The starting design is a 121-residue nanobody modelled against a UbiK family accessory factor from Enterobacteriaceae. Every structure and binding outcome here comes from prediction, not experiment.

Target: MTALNKQAMREEFEICSKDRMRRMALALLDELEAAEKRIAELEAREVVLPPLNDDLIAILGRPNFTCSHLAELMRKSGDEIRRKSEHEQAAVIHWFLGIYLEHGDKWEGVAKADIQSRVAAAGIGVKGE

Starting design: QVQLVESGGGSVQAGGSLRLSCAASGVIDSIFAMGWFRQAPGKQREFVAAIYSFFGMIYYADSVKGRFTITRDNAKNTMYLQMDSLKPEDTAVYYCNAQAIDDDRRSVTYWGQGTQVTVSS

Co-folded model of the target and the binder:
């Protein structure tokens, strides 16, 4: 029974025996439990924006100029980022936002460590020409 | 276009200190990294230190860690290298370096003319 037929059940309750009423009541409780479970599952999938706190201001309000610098570092690390300001800004903000969603208020430290690793991998001093 | 002018080189006895300066001019908003390289007579140019605009990240060659300190004054568009506990092995021409993003959104590197540092024993 994929959908509860409330009108038909109401009509049956008016004329059914006690024994039949008990079975219908138990069936309704089962349907209610299933509906409550479905609601809980849907609420667990709810996308909730974090509050606009100081960390998010630093991530989302990052100046476009800074995003170009970080995007070029990301390209040198092998990331594919189109050479357009909106793509560069989106890639950098998306990267930091991902770190924030995973690490919370520790995001800046994680981001710095990743940047240090990318700078080291780019071979500072090897490309000094 | 970015222009870099080093200053602050000179002669000092071992154990002494010097502070190098690198003044940047031109399209300075495009600069995302500045640093120092050095070249001793008969040797290849080697990396010394760098500072990046993002998060103020700083990177040092192992041979200078703990003795050299790189800083940047964004208001003056000038980078400094404080060199302490100098050794004769630090004798070299020191070059300022800048990495910038050009109009095609690609990195480009600029170099200064160099400044001589001489450390006598």
């Amino acid at each position: 029974m994929t959908a509860l037929n409330k009108q038909a059940m109401r009509e049956e309750f008016e004329i059914c025996s006690k024994d039949r009423m008990r079975r219908m009541a138990l069936a309704l409780l089962d349907e209610l439990e299933a509906a409550e479970k479905r609601i809980a599952e849907l609420e667990a999938r709810e996308v909730v924006l974090p509050p606009l706190n100081d960390d998010l201001i630093a991530i989302l309000g990052r100046p476009n100029f800074t995003c170009s610098h970080l995007a070029e570092l990301m390209r040198k690390s092998g990331d594919e980022i189109r050479r357009k300001s909106e793509h560069e800004q989106a890639a950098v903000i998306h990267w930091f936002l991902g770190i924030y969603l995973e690490h919370g208020d520790k995001w800046e430290g994680v981001a710095k460590a990743d940047i240090q690793s990318r700078v080291a991998a780019a071979g500072i001093g090897v490309k000094g020409e | 276009q970015v222009q870099l002018v080093e200053s602050g080189g000179g002669s000092v006895q071992a154990g002494g200190s010097l502070r190098l300066s690198c003044a940047a001019s031109g399209v300075i908003d495009s600069i995302f990294a500045m640093g120092w390289f050095r070249q001793a007579p008969g040797k290849q140019r080697e990396f010394v230190a760098a500072i990046y605009s993002f998060f103020g990240m700083i990177y040092y060659a192992d041979s200078v860690k703990g003795r050299f300190t790189i800083t940047r004054d964004n208001a003056k568009n000038t980078m400094y290298l404080q060199m302490d506990s100098l050794k004769p092995e630090d004798t070299a021409v020191y070059y300022c370096n800048a990495q910038a993003i050009d109009d095609d959104r690609r990195s480009v590197t600029y170099w200064g003319q160099g400044t001589q540092v001489t450390v006598s024993s």

Numbering runs sequentially along each chain, with no antibody scheme. The binder's CDR2 lays F54 and F55 against target helices around L70 and I115, while CDR3 reaches target H69, E72 and the stretch from R83 to E88. Framework residues cover the target's tail near G125 and G128.

Each variant is compared with the parent sequence, the best design so far. Mutated residues are always the binder's, and the partners they touch are the target's.

Does I101->V/R106->E hold the target as well as the parent? In CDR3, I101 packs on H69 and E72, and R106 lies against the like-charged R83. No, it is predicted to hold less well. The model cannot place it confidently, so the appealing idea of pairing glutamate with R83 goes unconfirmed, and neither mutation can be blamed alone.

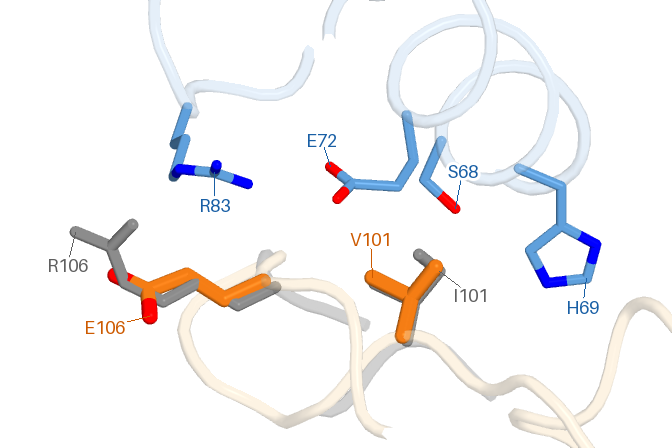
I101->V/R106->E near target H69, E72 and R83, with old side chains gray, new ones orange and target residues blue. Each close-up shows one of several predicted models, with close polar atoms joined by dashes; the description keeps to bonds found in a majority of the models.

Could D29->Y/S30->G cost the binder some grip? Both CDR1 residues only graze H69. No, the predicted grip stays about the same. Both positions gain backbone hydrogen bonds to H69, while binder S107 loses its bond to target K76, so gains and losses may cancel. The parent stays.

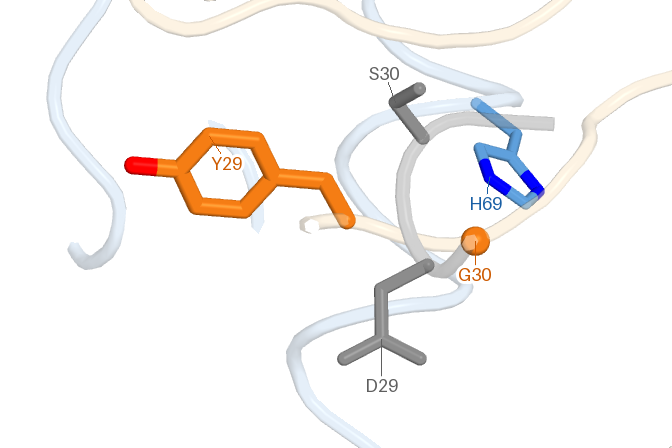
D29->Y/S30->G beside target H69, with the old binder overlaid on the new pose.

Does D29->T/Q99->Y bind more tightly or more loosely? D29 brushes H69, and Q99 in CDR3 hardly reaches K76. Far more tightly, by prediction, and it becomes the parent sequence. T29 packs on F65 and makes a backbone hydrogen bond to H69. Y99 packs on I124, which binder F32 and Y52 now also engage. Enclosing this hydrophobic tail residue plausibly helps, though the mutations share the credit.

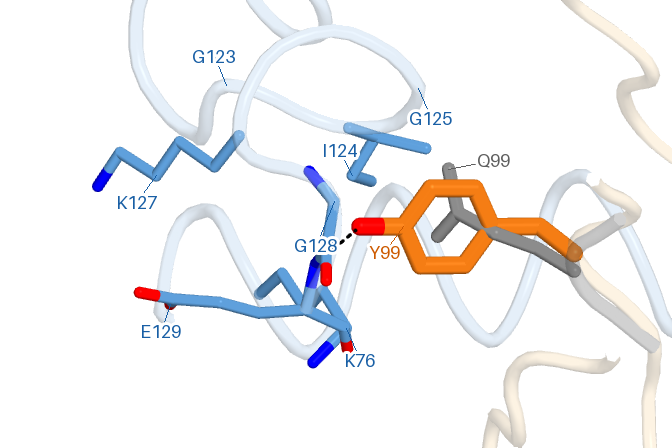
Q99->Y among target K76, I124 and G125.

Does F54->S/R105->Y raise, lower or preserve binding? F54 covers H69, L70 and I115, while R105 lies along R83 to S85 and forms a salt bridge with E88. It lowers predicted binding sharply. No reliable pose emerges. Serine probably leaves a hydrophobic patch unfilled, and tyrosine cannot keep the salt bridge.

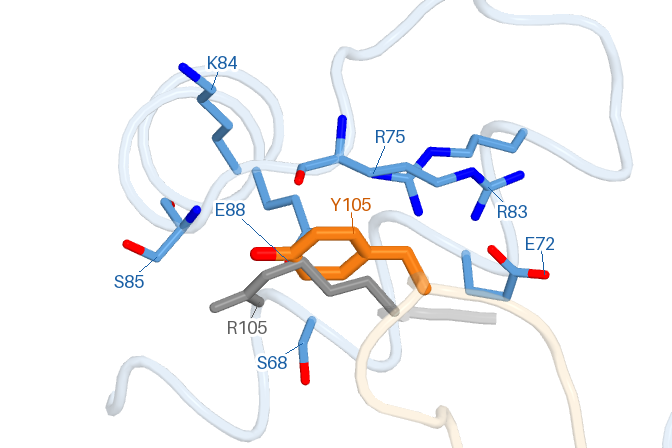
R105->Y near target R83, S85 and E88, overlaid on the parent's pose.

Would you expect S53->Y/Y99->E to destabilise the complex? S53 in CDR2 hydrogen-bonds to H69, and Y99 rests on I124. Yes, the modelled complex is greatly destabilised. Y53 finds no steady partner, E99 only skims K76 and I124, and binder T29 loses its contacts. Tyrosine may be too bulky at 53, and glutamate is a poor match for isoleucine.

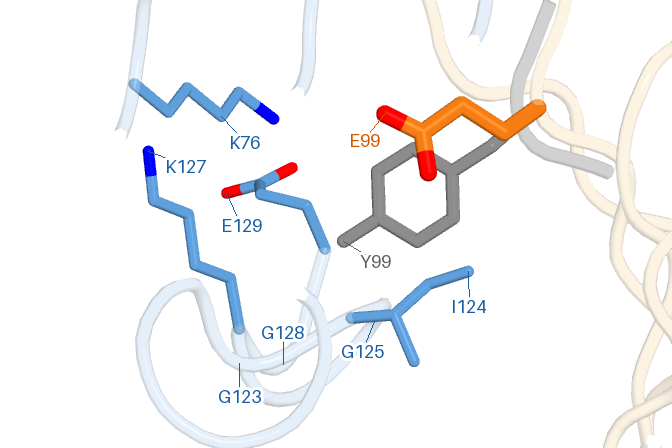
Y99->E near target K76 and I124.

How does Y59->V/Y99->R affect the bound state? Y59 in CDR2 packs on V119 and hydrogen-bonds to the Q116 backbone, while Y99 covers I124. The predicted bound state is destabilised. V59 has no lasting contact, and R99 packs on G125 instead. Losing the cover on I124 may again be part of the cost.

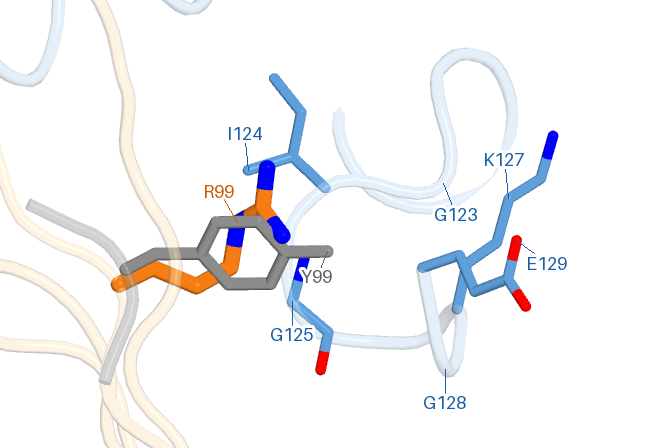
Y99->R near target I124 and G125.

Does F32->Y/I101->T hold on as well as the parent? F32 in CDR1 spans H69 and I124, and I101 sits on H69 and E72. No, its predicted hold is much weaker. The model settles on no pose. Both mutations bring a hydroxyl into a packed spot, where burial without a hydrogen-bond partner could be costly.

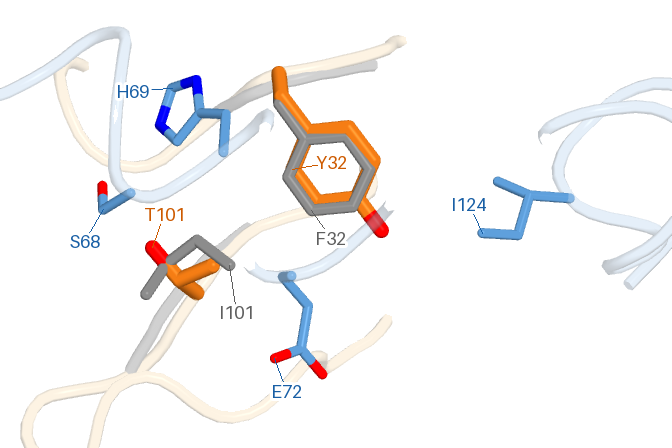
I101->T/F32->Y around target H69, E72 and I124.

Could S53->T/D104->G/T109->S loosen the grip? S53 bonds to H69, D104 grazes R83, and T109 packs on E129 and bonds to its backbone. Yes, the predicted grip loosens. Both hydrogen bonds survive, but S109 no longer packs on E129, and binder T29 slips off F65. Those small losses may matter, though the contacts single out no mutation.

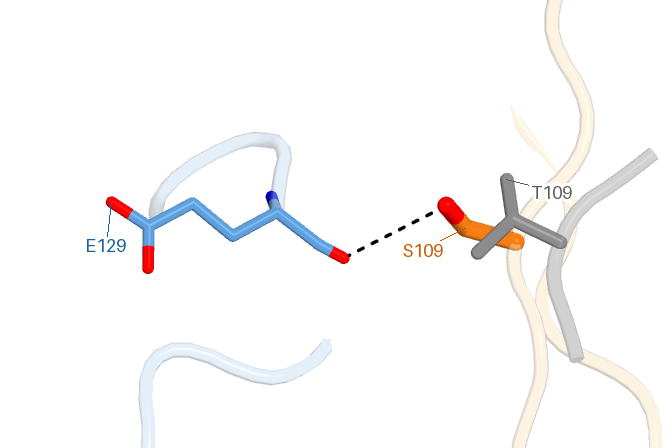
T109->S beside target E129.

Is Y59->L/I101->V/R105->H a tighter or looser binder? Y59 touches Q116 and V119, I101 touches H69 and E72, and R105 runs from R83 to its salt bridge with E88. It is predicted to be tighter, and all three mutations carry forward. V101 keeps its partners, H105 keeps the packing and hydrogen-bonds to E88, and L59 just brushes V126. Binder F32 gains target L73. The gain has no clear source, but neither the salt bridge nor Y59's bond appears essential.

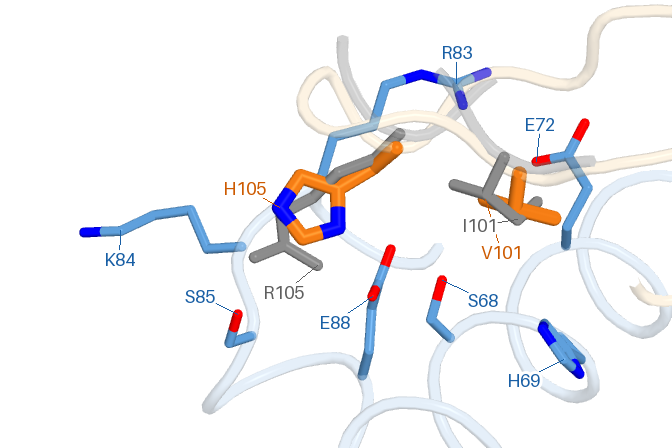
R105->H/I101->V near target H69, E72, R83 and E88.

Does I31->L/S107->N raise, lower or preserve binding? I31 in CDR1 scarcely meets H69, and S107 in CDR3 packs on E72. Predicted binding falls steeply. There is no dependable pose to explain why. Asparagine might crowd E72, or leucine might reshape CDR1.

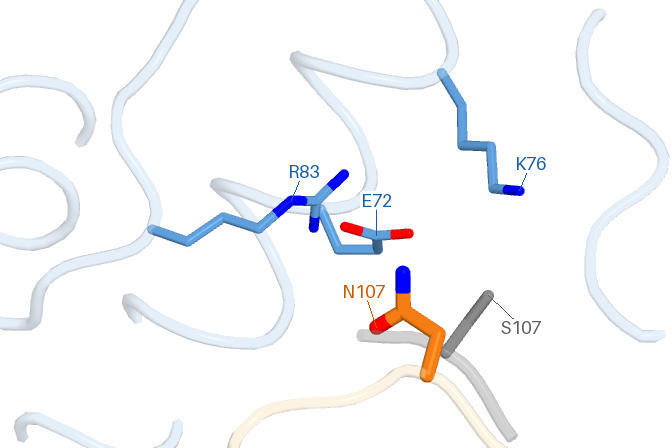
S107->N near target E72 and K76, overlaid on the parent's pose.

Would F54->I/F55->Y destabilise the complex? In this parent, F54 packs on L70, while F55 lies on E108, K112 and I115 with a backbone bond to K112. No, the complex is predicted to be more stable, and this becomes the parent sequence. I54 reaches both L70 and I115, and Y55 keeps the packing without the backbone bond. A branched side chain may fit better at 54, and tyrosine may suit the charged neighbours at 55, but the effects are not separated.

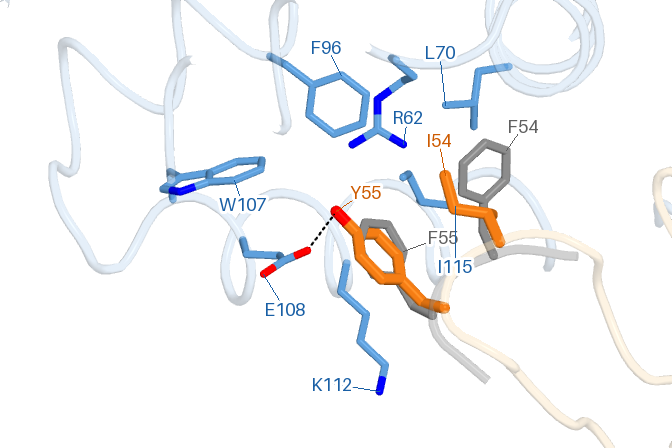
F55->Y/F54->I among target L70, E108, K112 and I115.

What does S30->Q/F32->M/Y55->R do to the bound state? S30 makes a backbone bond to H69, F32 packs on H69, L73 and I124, and Y55 covers E108, K112 and I115. The modelled bound state is strongly destabilised. No convincing pose remains. Two well-packed rings give way to flexible chains, and arginine might be repelled by K112.

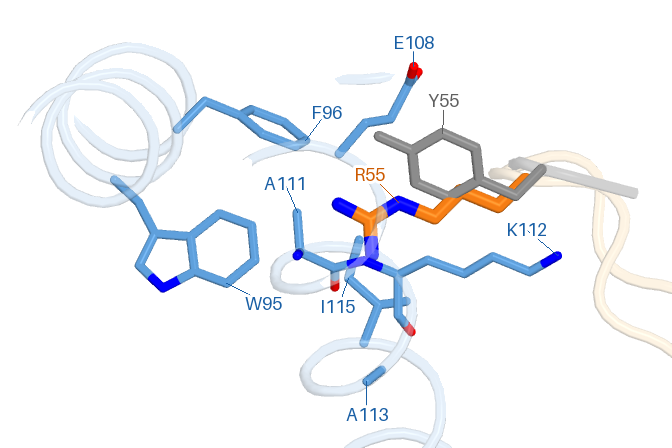
Y55->R near target E108, K112 and I115, overlaid on the parent's pose.

Does S53->H/Y55->F/H105->R hold the target as well as the parent? S53 bonds to H69, Y55 lies on E108, K112 and I115, and H105 bonds to R83 and E88. No, it is predicted to hold far less well. F55 keeps the packing and R105 restores the salt bridge, but H53 has no steady contact. Since F55 and R105 both served in earlier parents, suspicion falls on another large residue at 53.

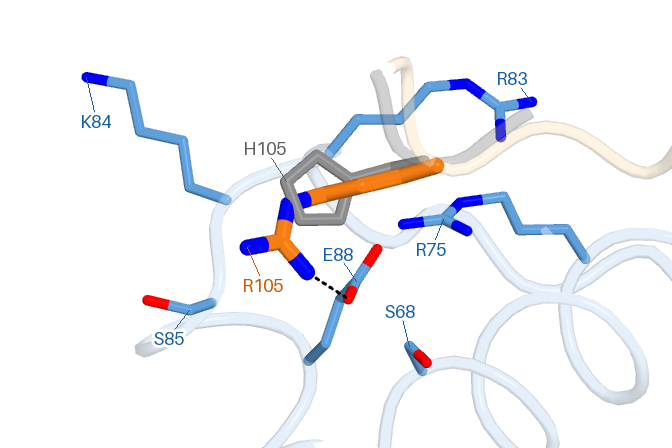
H105->R beside target R83, S85 and E88.

Could Y52->F/Y55->G cost some grip? Y52 in CDR2 packs on V119 and I124 and bonds to the I124 backbone, while Y55 leans on E108, K112 and I115. Yes, the predicted grip loosens greatly. The pose becomes uncertain. Removing a likely hydrogen-bonding hydroxyl at 52 and the whole side chain at 55 could each contribute.

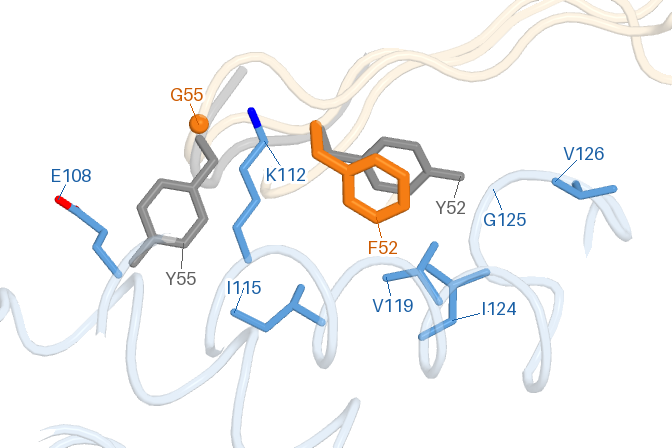
Y55->G/Y52->F near target K112, I115, V119 and I124, overlaid on the parent's pose.

Does S30->E/A50->P bind more tightly or more loosely? S30 bonds to H69 through the backbone, and A50 in CDR2 barely reaches G125. Much more loosely, the model predicts. It offers no trustworthy pose, and the old contacts explain little. Proline may distort the strand that supports CDR2.

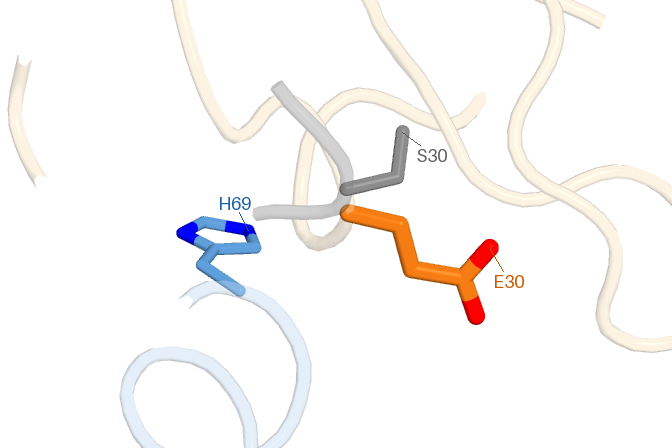
S30->E beside target H69, overlaid on the parent's pose.

Does Y55->K/Y99->D/S107->Y raise, lower or preserve binding? Y55 packs on E108, K112 and I115, Y99 on I124, and S107 on E72. It lowers predicted binding by a wide margin. The model cannot seat this variant with confidence. Charges replace two rings that covered isoleucines, probably a poor trade, and tyrosine may not fit at 107.

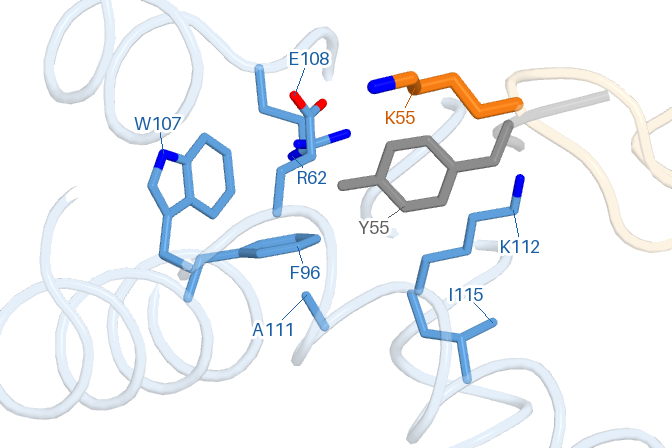
Y55->K near target E108, K112 and I115, overlaid on the parent's pose.

Would you expect I31->M/Y52->D/L59->A to destabilise the complex? I31 and L59 only graze H69 and V126 respectively, while Y52 holds V119 and I124. Yes, the prediction is a far less stable complex. No firm pose is found. Aspartate against two hydrophobic residues is the likeliest culprit, though it is not tested alone.

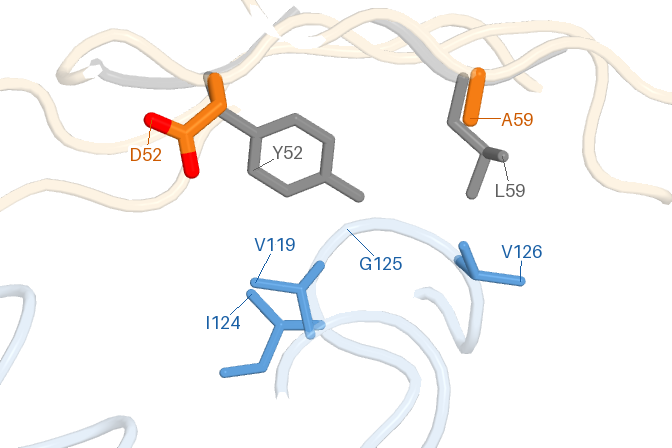
Y52->D/L59->A near target V119, I124 and V126.

How does S30->D/I54->F/Y99->W affect the bound state? S30 has its backbone bond to H69, I54 packs on L70 and I115, and Y99 on I124. The computed bound state is severely destabilised. Its pose is unresolved. Earlier parents accommodated F54, which points toward the charge at 30 or the larger ring at 99.

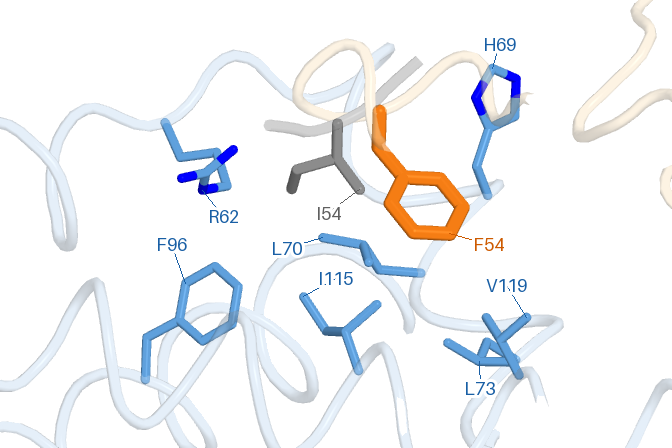
I54->F among target L70, L73 and I115.

The best design overall combines D29->T/F54->I/F55->Y/Y59->L/Q99->Y/I101->V/R105->H. It has a confidently modelled interface and is predicted to bind far better than the start.

Final design: QVQLVESGGGSVQAGGSLRLSCAASGVITSIFAMGWFRQAPGKQREFVAAIYSIYGMILYADSVKGRFTITRDNAKNTMYLQMDSLKPEDTAVYYCNAYAVDDDHRSVTYWGQGTQVTVSS

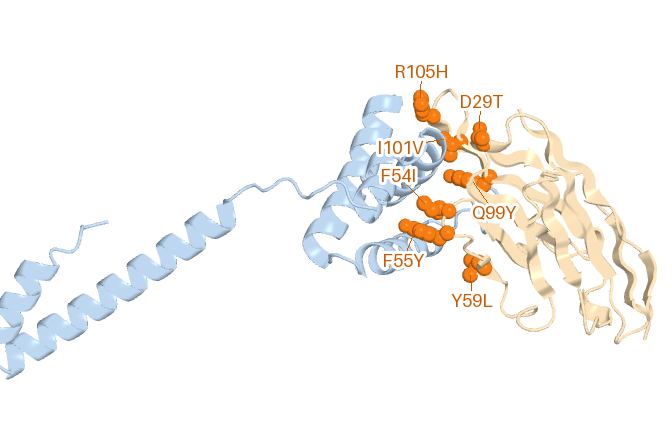
The whole final complex, with the target pale blue, the binder pale orange and side chains that differ from the start as orange spheres.

What does this target want? Because mutations always came in groups, preferences at single positions remain inferences. The predictions favor aromatic cover for target I124 from binder F32, Y52 and Y99. Along the target's helices, they favor a branched hydrophobe at binder position 54 against L70 and I115, and a ring at 55 across E108, K112 and I115.

Around target H69 and E72, they favor compact binder residues: T29 and S30 for backbone bonds, S53 for its hydrogen bond, and V101 and S107 for packing. Binder position 105 suits a side chain that lies along target R83 to S85 and bonds to E88, as histidine and arginine both do. Framework F37, F47 and W111 cover the target's tail throughout the final model's interface with G125 to G128.

The predictions argue against bulk at binder positions 53 and 107, charges at 30, 52, 55 and 99, proline at 50, and stripping the hydrophobic side chains from 54 and 55.